An aspartate in an exposed loop is the most distinctive residue of this site, a negative charge amid prolines, a leucine and phenylalanines. The target is a laminin EGF-like domain-containing protein from Salmoninae, possibly just one domain of it, and the binder is an antibody Fv. Every structure and outcome here came from a computational prediction of the interface, and none was measured.

Target sequence: MLCLCMPGYAGPQCARCAPGFYGNPMVIGSTCQPCHCHDNTDPNMLFSDCDGLTGECHSCMHNTAGTHCEICAPGFHGDAVTAKNCTSKTKRPLI

Starting design: VH: QVQLVQSGAEVKKPGASVKVSCKASGYTIAYSWMNWVRQAPGQGLEWIGVINPENDEIWLDQKFKDRVTITVDKSTSTAYMELSSLRSEDTAVYYCARQRNLFRRLAYWGQGTLVTVSS VL: EIVLTQSPATLSLSPGERATLSCRASESVLYGAVSILNWFQQKPGQPPKLLIHAAFLLESGVPSRFSGSGSGTDFTLTISSLEPEDFAVYFCQQHLSHPSTFGGGTKVEIK

Predicted complex (target, then binder):
Amino acid sequence: MLCLCMPGYAGPQCARCAPGFYGNPMVIGSTCQPCHCHDNTDPNMLFSDCDGLTGECHSCMHNTAGTHCEICAPGFHGDAVTAKNCTSKTKRPLI
Amino acid sequence: QVQLVQSGAEVKKPGASVKVSCKASGYTIAYSWMNWVRQAPGQGLEWIGVINPENDEIWLDQKFKDRVTITVDKSTSTAYMELSSLRSEDTAVYYCARQRNLFRRLAYWGQGTLVTVSS
Amino acid sequence: EIVLTQSPATLSLSPGERATLSCRASESVLYGAVSILNWFQQKPGQPPKLLIHAAFLLESGVPSRFSGSGSGTDFTLTISSLEPEDFAVYFCQQHLSHPSTFGGGTKVEIK
Repeated sequence: MLCLCMPGYAGPQCARCAPGFYGNPMVIGSTCQPCHCHDNTDPNMLFSDCDGLTGECHSCMHNTAGTHCEICAPGFHGDAVTAKNCTSKTKRPLI
Repeated sequence: QVQLVQSGAEVKKPGASVKVSCKASGYTIAYSWMNWVRQAPGQGLEWIGVINPENDEIWLDQKFKDRVTITVDKSTSTAYMELSSLRSEDTAVYYCARQRNLFRRLAYWGQGTLVTVSS
Repeated sequence: EIVLTQSPATLSLSPGERATLSCRASESVLYGAVSILNWFQQKPGQPPKLLIHAAFLLESGVPSRFSGSGSGTDFTLTISSLEPEDFAVYFCQQHLSHPSTFGGGTKVEIK
């Protein structure tokens, strides 16, 4: 019988979080939690929503920003989480 | 409060088409994939397909490929599923379901639309 | 396409008893270290309600008496002590690959 990590844990001695989770199991009180990016990351990716240690979301989309894609990016306003309506505050010169 | 509100029940004859609507509120419809699932009376759940409304990519179960059209109207926040060439075995409750990114979970469901196909 | 087989088809139990529902996949639904397998509860006249995703992750607002276990091909939904509102039909679903597929369901009914 192979010893398997608890769900959400991975690596040698189960000392890392599995893809789609974040935390540091080597720190007392820290557990692997599901990434929380408010559906503002690539919907084709099953995992890799966030950094496995810090929980920082990868590649925020929909004009969002913040550690969990929870605020509108600079130059945008609205509600990144519920309404998902981050729109430009002002028009800028053509890029 | 995410809410998916579907169009009302339909009675159709064999060979006709039906178009079911699913109006989304409480989120921007473009940013979540929308699934369609049906359930014949007294039967289990059957996945029909999914659309990514951001780029209109669609995946369908092969059994529906030639008969189903899935679309989203972003301006009205409404998804549509049209099933053509109806048969009696298409009698079912049709659901829309909003997919969440992490692990493709279907967290929010419409109330369902009964489509009855009878002669 | 991945076929999900649920057993038993019907489970007749009394309130307070432990329910154990099985779901077996014809192919592994594992992606990395996580199985893309969901559990739903459905009551008559209602849409399915998501209980568990990723085989073991409890949805917000779902009572802790519900738990999921298993990996790869063999999965279990457990209700530690049945409440009156738990008598319903339960479906498993895989969403690793398209087409997504559901099990045939397990009806948990009052004895």

Numbering runs sequentially along each chain. Binder residues carry VH or VL, and all others belong to the target.

At the start, CDR-H3 surrounded Asp39 with salt bridges from VH Arg98 and VH Arg100 and a backbone hydrogen bond from VH Asn101. VH Phe103 and the VL loops covered a hydrophobic patch around Phe21, Leu46 and Phe47, while CDR-H1 reached Pro43, His62 and Lys84.

The first design, serine in place of VH Asn101 with leucine in place of VL Ile36, was predicted to weaken binding. The asparagine had packed against Asp39 and Pro43 and hydrogen-bonded to the Thr41 backbone, and the isoleucine had touched Leu46. Serine may be too short for that job, but the new complex could not be placed reliably.

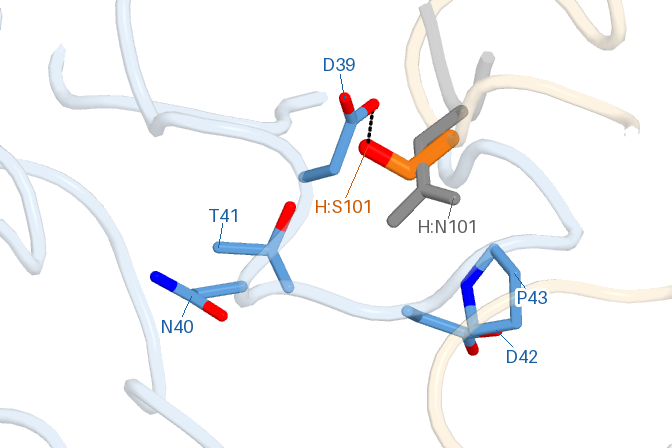
Serine in place of VH Asn101 near Asp39, Thr41 and Pro43, with the old side chain gray, the new one orange and target residues blue. Throughout, dashed lines are the polar contacts of just the one model drawn; the discussion ignores those that don't recur across predictions.

Serine in place of VH Arg100 left predicted affinity about the same. The salt bridge went and serine only grazed Asp39, while VH Thr28 lost some contact with Ala83 and Lys84. Perhaps VH Arg98 was enough to balance the aspartate's charge. The starting design remained the current lead.

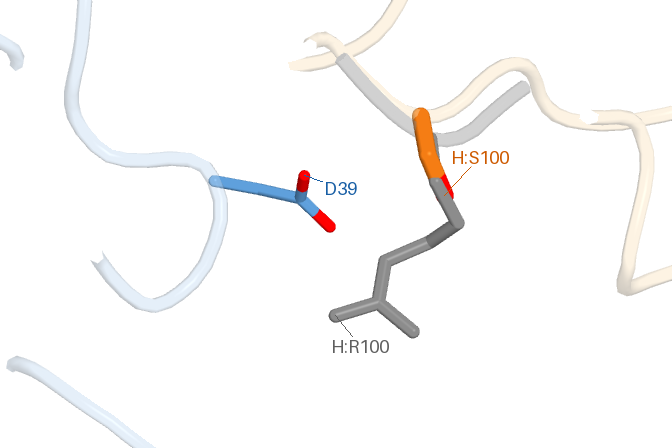
Serine in place of VH Arg100, beside Asp39.

With histidine in place of VH Ser32 and phenylalanine in place of VH Trp33, predicted affinity rose. Serine had made no lasting contact, whereas histidine reached Asp39 and Lys84. Phenylalanine kept tryptophan's contact with Pro43 but not Asn44. Filling space beside Asp39 is a plausible explanation, though neither mutation was tried alone. This became the current lead.

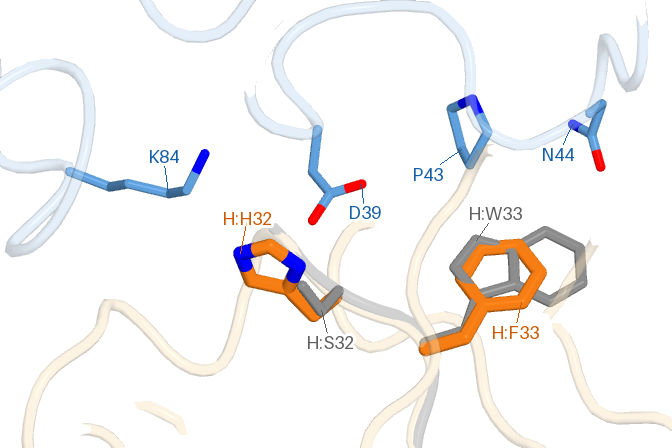
Histidine in place of VH Ser32 and phenylalanine in place of VH Trp33, with Asp39, Pro43, Asn44 and Lys84.

Arginine in place of VH Tyr27, together with leucine in place of VL Phe56, was predicted to weaken binding greatly. The tyrosine had only brushed Thr82 and Ala83, but the phenylalanine had rested against Pro7 and Phe21, where a flat ring can pack well. Losing it may have mattered, although the model settled on no clear arrangement.

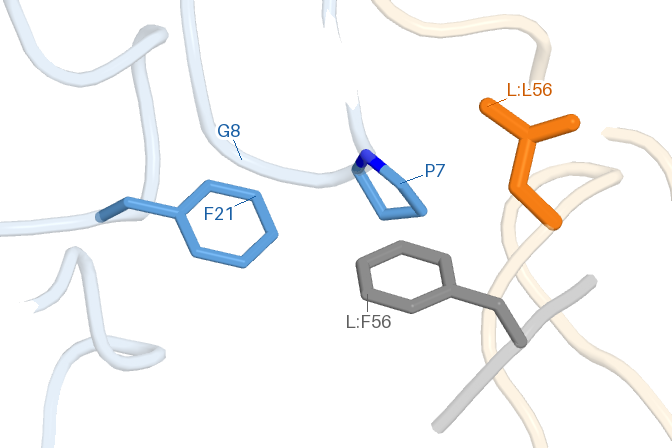
Leucine in place of VL Phe56, near Pro7, Gly8 and Phe21.

A design with glutamate in place of VH Tyr31 and lysine in place of VH Arg100 was predicted to bind more weakly than the current lead. Its geometry was uncertain. Since serine had been tolerated at VH position 100, I would suspect the glutamate, which replaced a ring lying against His62 and Lys84.

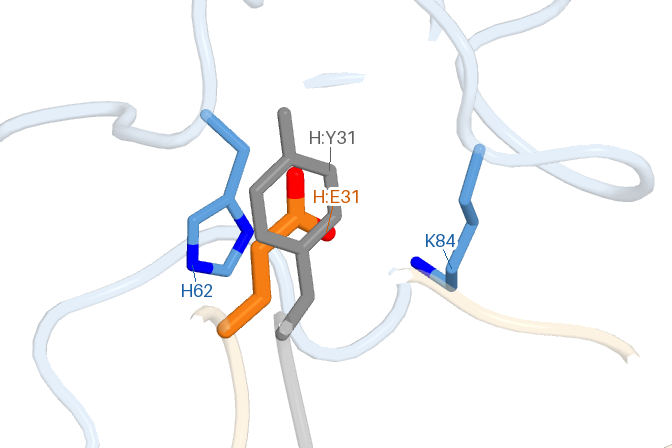
Glutamate in place of VH Tyr31, near His62 and Lys84.

Glutamine in place of VH Phe33 plus leucine in place of VH Glu54 made little difference to predicted affinity. Glutamine only skimmed Pro43 and Asn44, so the ring's packing on Pro43 seemed dispensable. VH position 54 stayed at the fringe, near Met61. The current lead was kept.

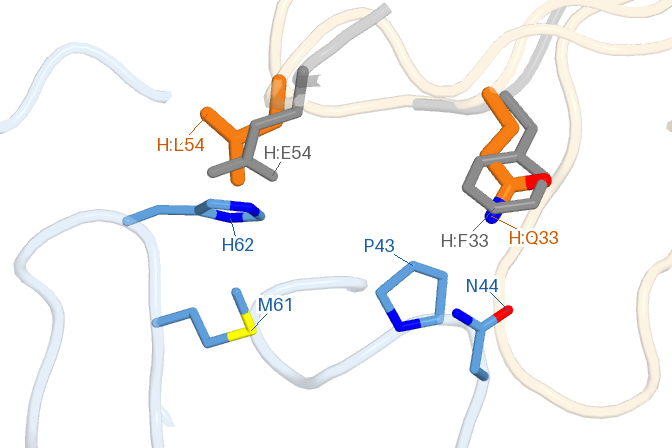
Glutamine in place of VH Phe33 and leucine in place of VH Glu54, with Pro43, Asn44, Met61 and His62.

Predicted affinity fell sharply with lysine in place of VH Asn101 and tyrosine in place of VH Phe103. No dependable model of the complex emerged. Lysine may have been too long for asparagine's niche by Asp39 and Thr41, and tyrosine brought a hydroxyl to a ring that had sat against Gly20 and Phe21. Either could have been responsible.

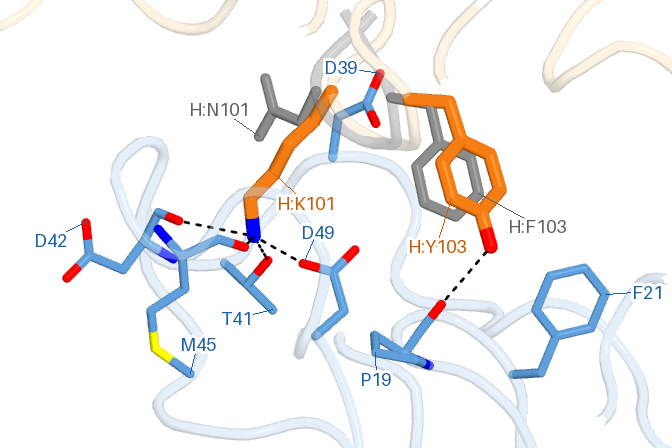
Lysine in place of VH Asn101 and tyrosine in place of VH Phe103, with Pro19, Phe21, Asp39 and Thr41.

Lysine in place of VH Thr28 was predicted to bind about as tightly as the current lead, and was not adopted. Threonine's hydrogen bonds to the backbone of Ala83 and Lys84 gave way to packing against Lys84 and Asn85, apparently an even trade.

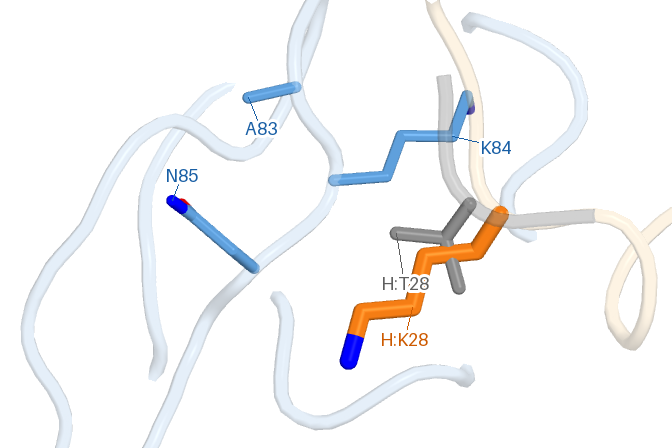
Lysine in place of VH Thr28, near Ala83, Lys84 and Asn85.

Histidine in place of VH Glu54 and isoleucine in place of VL Phe56 gave a design predicted to bind much more weakly, with no trustworthy binding orientation. The glutamate had hardly touched Met61 and His62. Suspicion again fell on removing the ring from Pro7 and Phe21, though the histidine could have contributed.

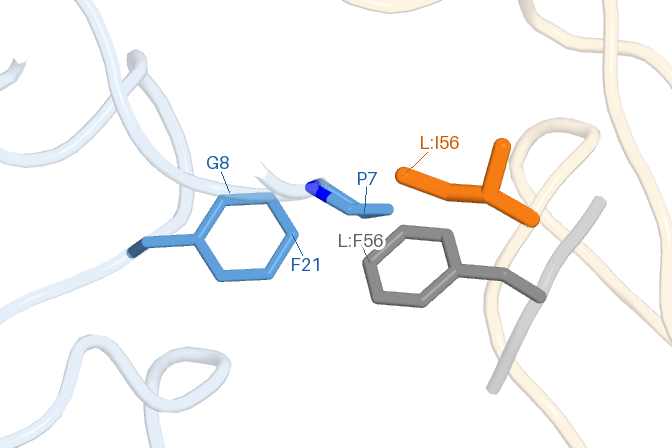
Isoleucine in place of VL Phe56, near Pro7, Gly8 and Phe21.

Glutamate in place of VL Gly32 was predicted to strengthen binding. Glycine had made no steady contact, while glutamate lay against Pro19 and Phe47, although VH His32 lost touch with Lys84. No salt bridge appeared, so the benefit may have come from the side chain's carbon stem covering the patch's edge. This became the current lead.

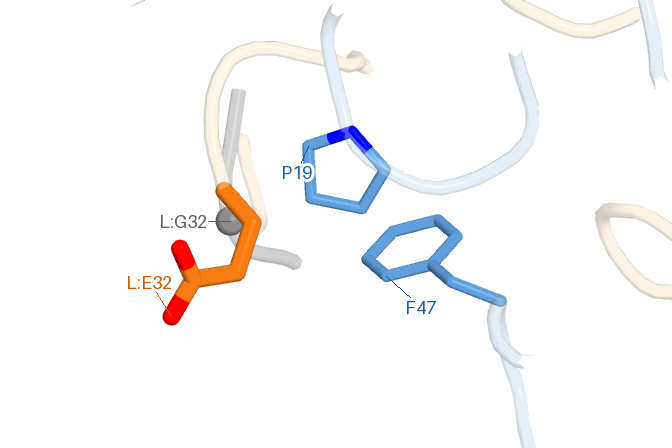
Glutamate in place of VL Gly32, beside Pro19 and Phe47.

When methionine went in place of VL Glu32 and arginine in place of VL Val34, predicted affinity fell steeply. Glutamate's packing was exchanged for a fit the model could not resolve. Valine had nestled against Phe21 and Phe47, where a long, charged arginine would plausibly be hard to accommodate.

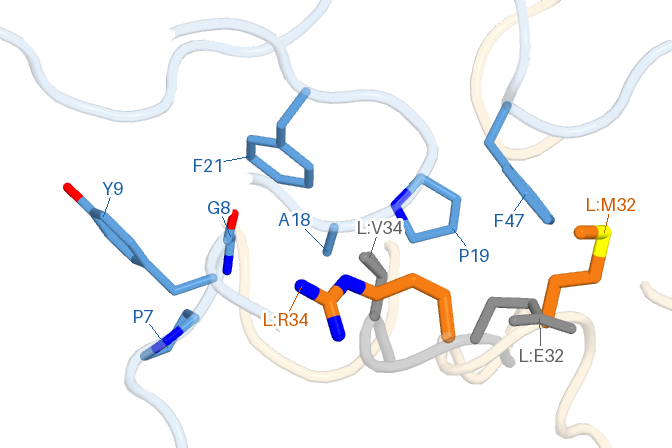
Methionine in place of VL Glu32 and arginine in place of VL Val34, with Pro19, Phe21 and Phe47.

Methionine in place of VH Tyr31 with leucine in place of VH His32 left predicted affinity essentially unchanged, and the current lead stood. Methionine preserved the contacts with His62 and Lys84. Leucine touched Asp39 and picked up Lys84, which VH Thr28 no longer packed against. Both positions seemed to need bulk more than a ring.

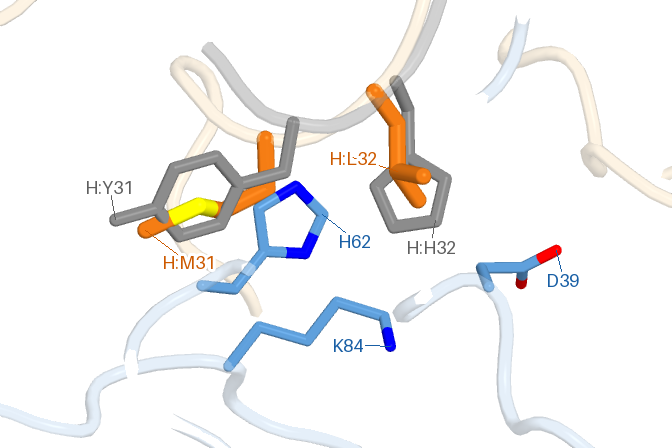
Methionine in place of VH Tyr31 and leucine in place of VH His32, with Asp39, His62 and Lys84.

Histidine in place of VH Phe33 was likewise neutral for predicted binding and was not kept. It retained Pro43 and added a hydrogen bond to Asn44, and VH His32 regained Lys84. However, VH Thr28 lost its backbone bond to Ala83 and its packing on Lys84, which may have cancelled the gains.

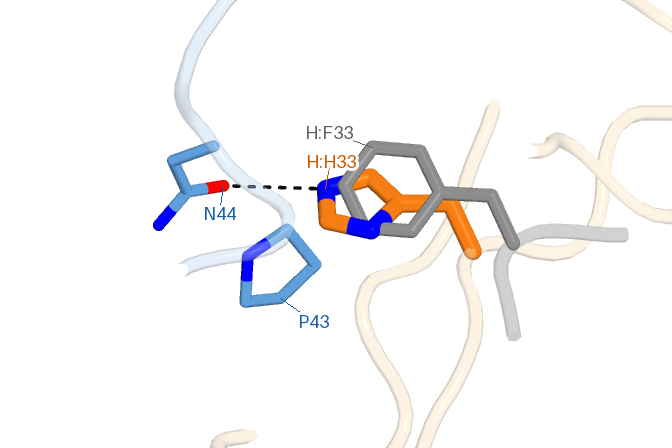
Histidine in place of VH Phe33, beside Pro43 and Asn44.

Lysine in place of VL Tyr31 and leucine in place of VL Pro99 produced a design predicted to bind more tightly, which became the current lead. Lysine packed against Leu46 and Phe47 as tyrosine had, and VL position 99 stayed clear of the target. VH His32 recovered its contact with Lys84, but the contacts did not really explain the gain.

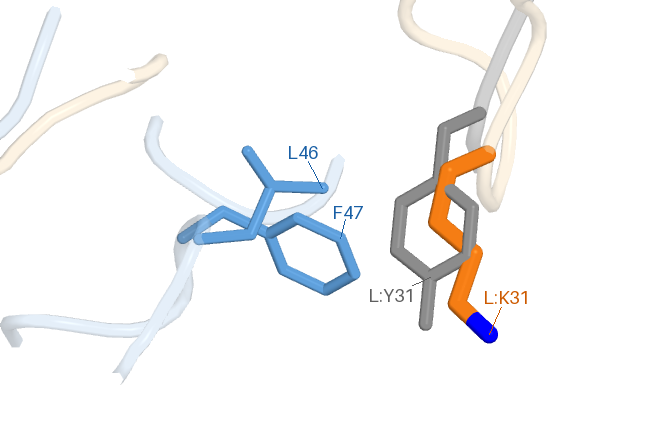
Lysine in place of VL Tyr31, beside Leu46 and Phe47.

Predicted affinity fell with histidine in place of VH Asn101 and threonine in place of VL Phe56. Histidine preserved the hydrogen bonds to Asp39 and Thr41. Threonine still touched Pro7 but lost Phe21, and both VH Leu102 and VL Leu57 came away from Pro34. That pointed toward poorer hydrophobic packing as the cause.

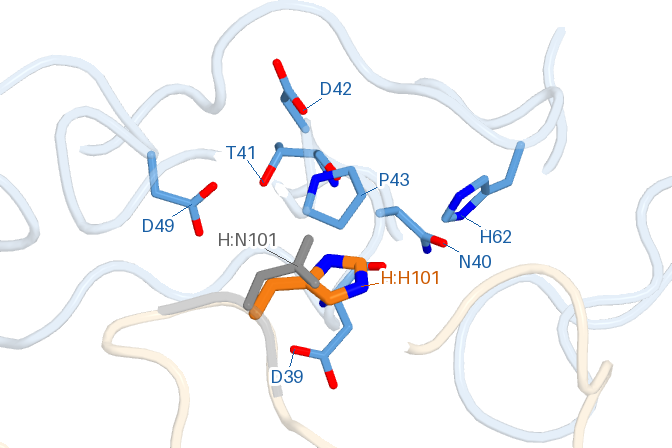
Histidine in place of VH Asn101, near Asp39, Thr41 and Pro43.

Aspartate in place of VH Arg98 and glutamine in place of VH Arg104 were together predicted to weaken binding severely. Both original salt bridges to Asp39 disappeared, and a new one from VH Arg105 did not make up the loss. Glutamine kept Leu46 but lacked arginine's hydrogen bond to the Asn44 backbone, while VL Lys31 and VL Ile36 lost Leu46. Charge repulsion near Asp39 may have played a part.

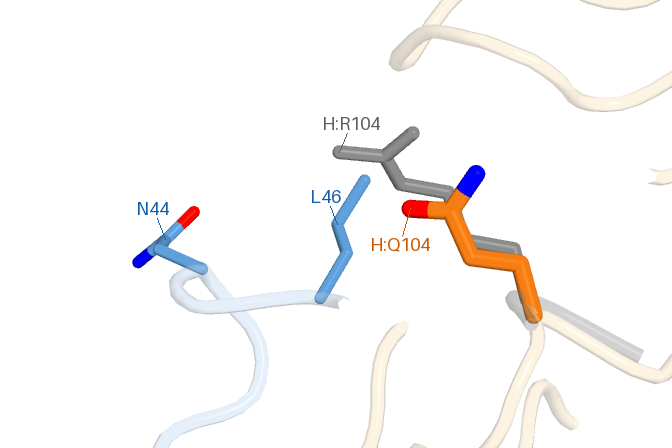
Glutamine in place of VH Arg104, near Asn44 and Leu46.

With arginine in place of VH Phe103 and leucine in place of VL Ile36, predicted affinity fell a long way, and the binding mode was unresolved. The phenylalanine had covered Gly20, Phe21 and Phe47, with its backbone bonded to Leu46, the residue the isoleucine touched. Burying a charge there would probably be costly, but the leucine had also featured in an earlier weakened design.

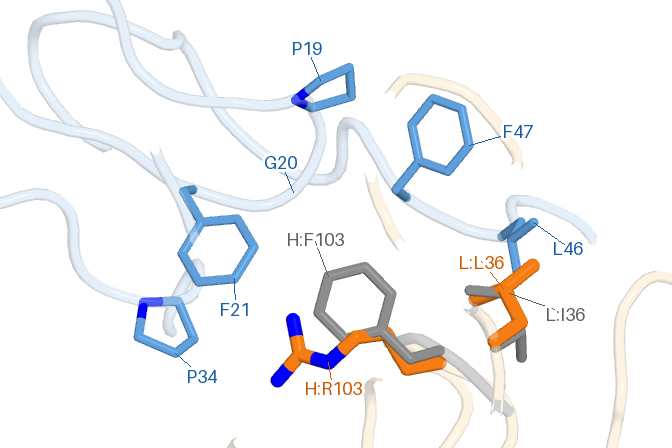
Arginine in place of VH Phe103 and leucine in place of VL Ile36, laid onto the earlier design's pose, with Gly20, Phe21, Leu46 and Phe47.

The best design overall therefore carried VH His32, VH Phe33, VL Lys31, VL Glu32 and VL Leu99. It was predicted to bind much more tightly than the start, though confidence in its interface was only moderate.

Final design: VH: QVQLVQSGAEVKKPGASVKVSCKASGYTIAYHFMNWVRQAPGQGLEWIGVINPENDEIWLDQKFKDRVTITVDKSTSTAYMELSSLRSEDTAVYYCARQRNLFRRLAYWGQGTLVTVSS VL: EIVLTQSPATLSLSPGERATLSCRASESVLKEAVSILNWFQQKPGQPPKLLIHAAFLLESGVPSRFSGSGSGTDFTLTISSLEPEDFAVYFCQQHLSHLSTFGGGTKVEIK

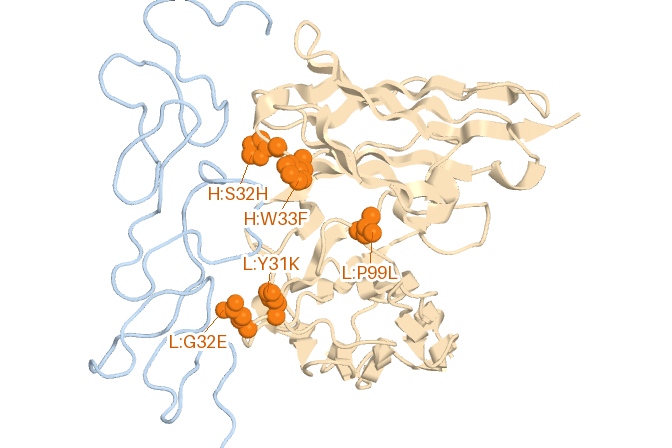
The whole final complex, with the target pale blue, the binder pale orange and side chains that differ from the start as orange spheres.

For this target, the predictions favor a binder that both engages the Asp39 loop and covers the hydrophobic patch. At the loop, that means arginine at VH 98 and VH 104, asparagine at VH 101, and a side chain at VH 32 large enough to reach Asp39. On the patch, it means phenylalanine at VH 103 and VL 56, with compact hydrophobic residues at VL 34 and VL 36. Glutamate at VL 32, reaching Pro19 and Phe47, was the only gain traced to a single mutation.

VH positions 28, 33 and 100 tolerated change, and VH 31 accepted methionine alongside leucine at VH 32. The predictions argue against acidic residues at VH 31 or VH 98, arginine within the hydrophobic patch, and smaller nonaromatic residues at VL 56. Each of those warnings came from paired mutations, so the blame on any one residue remains an inference.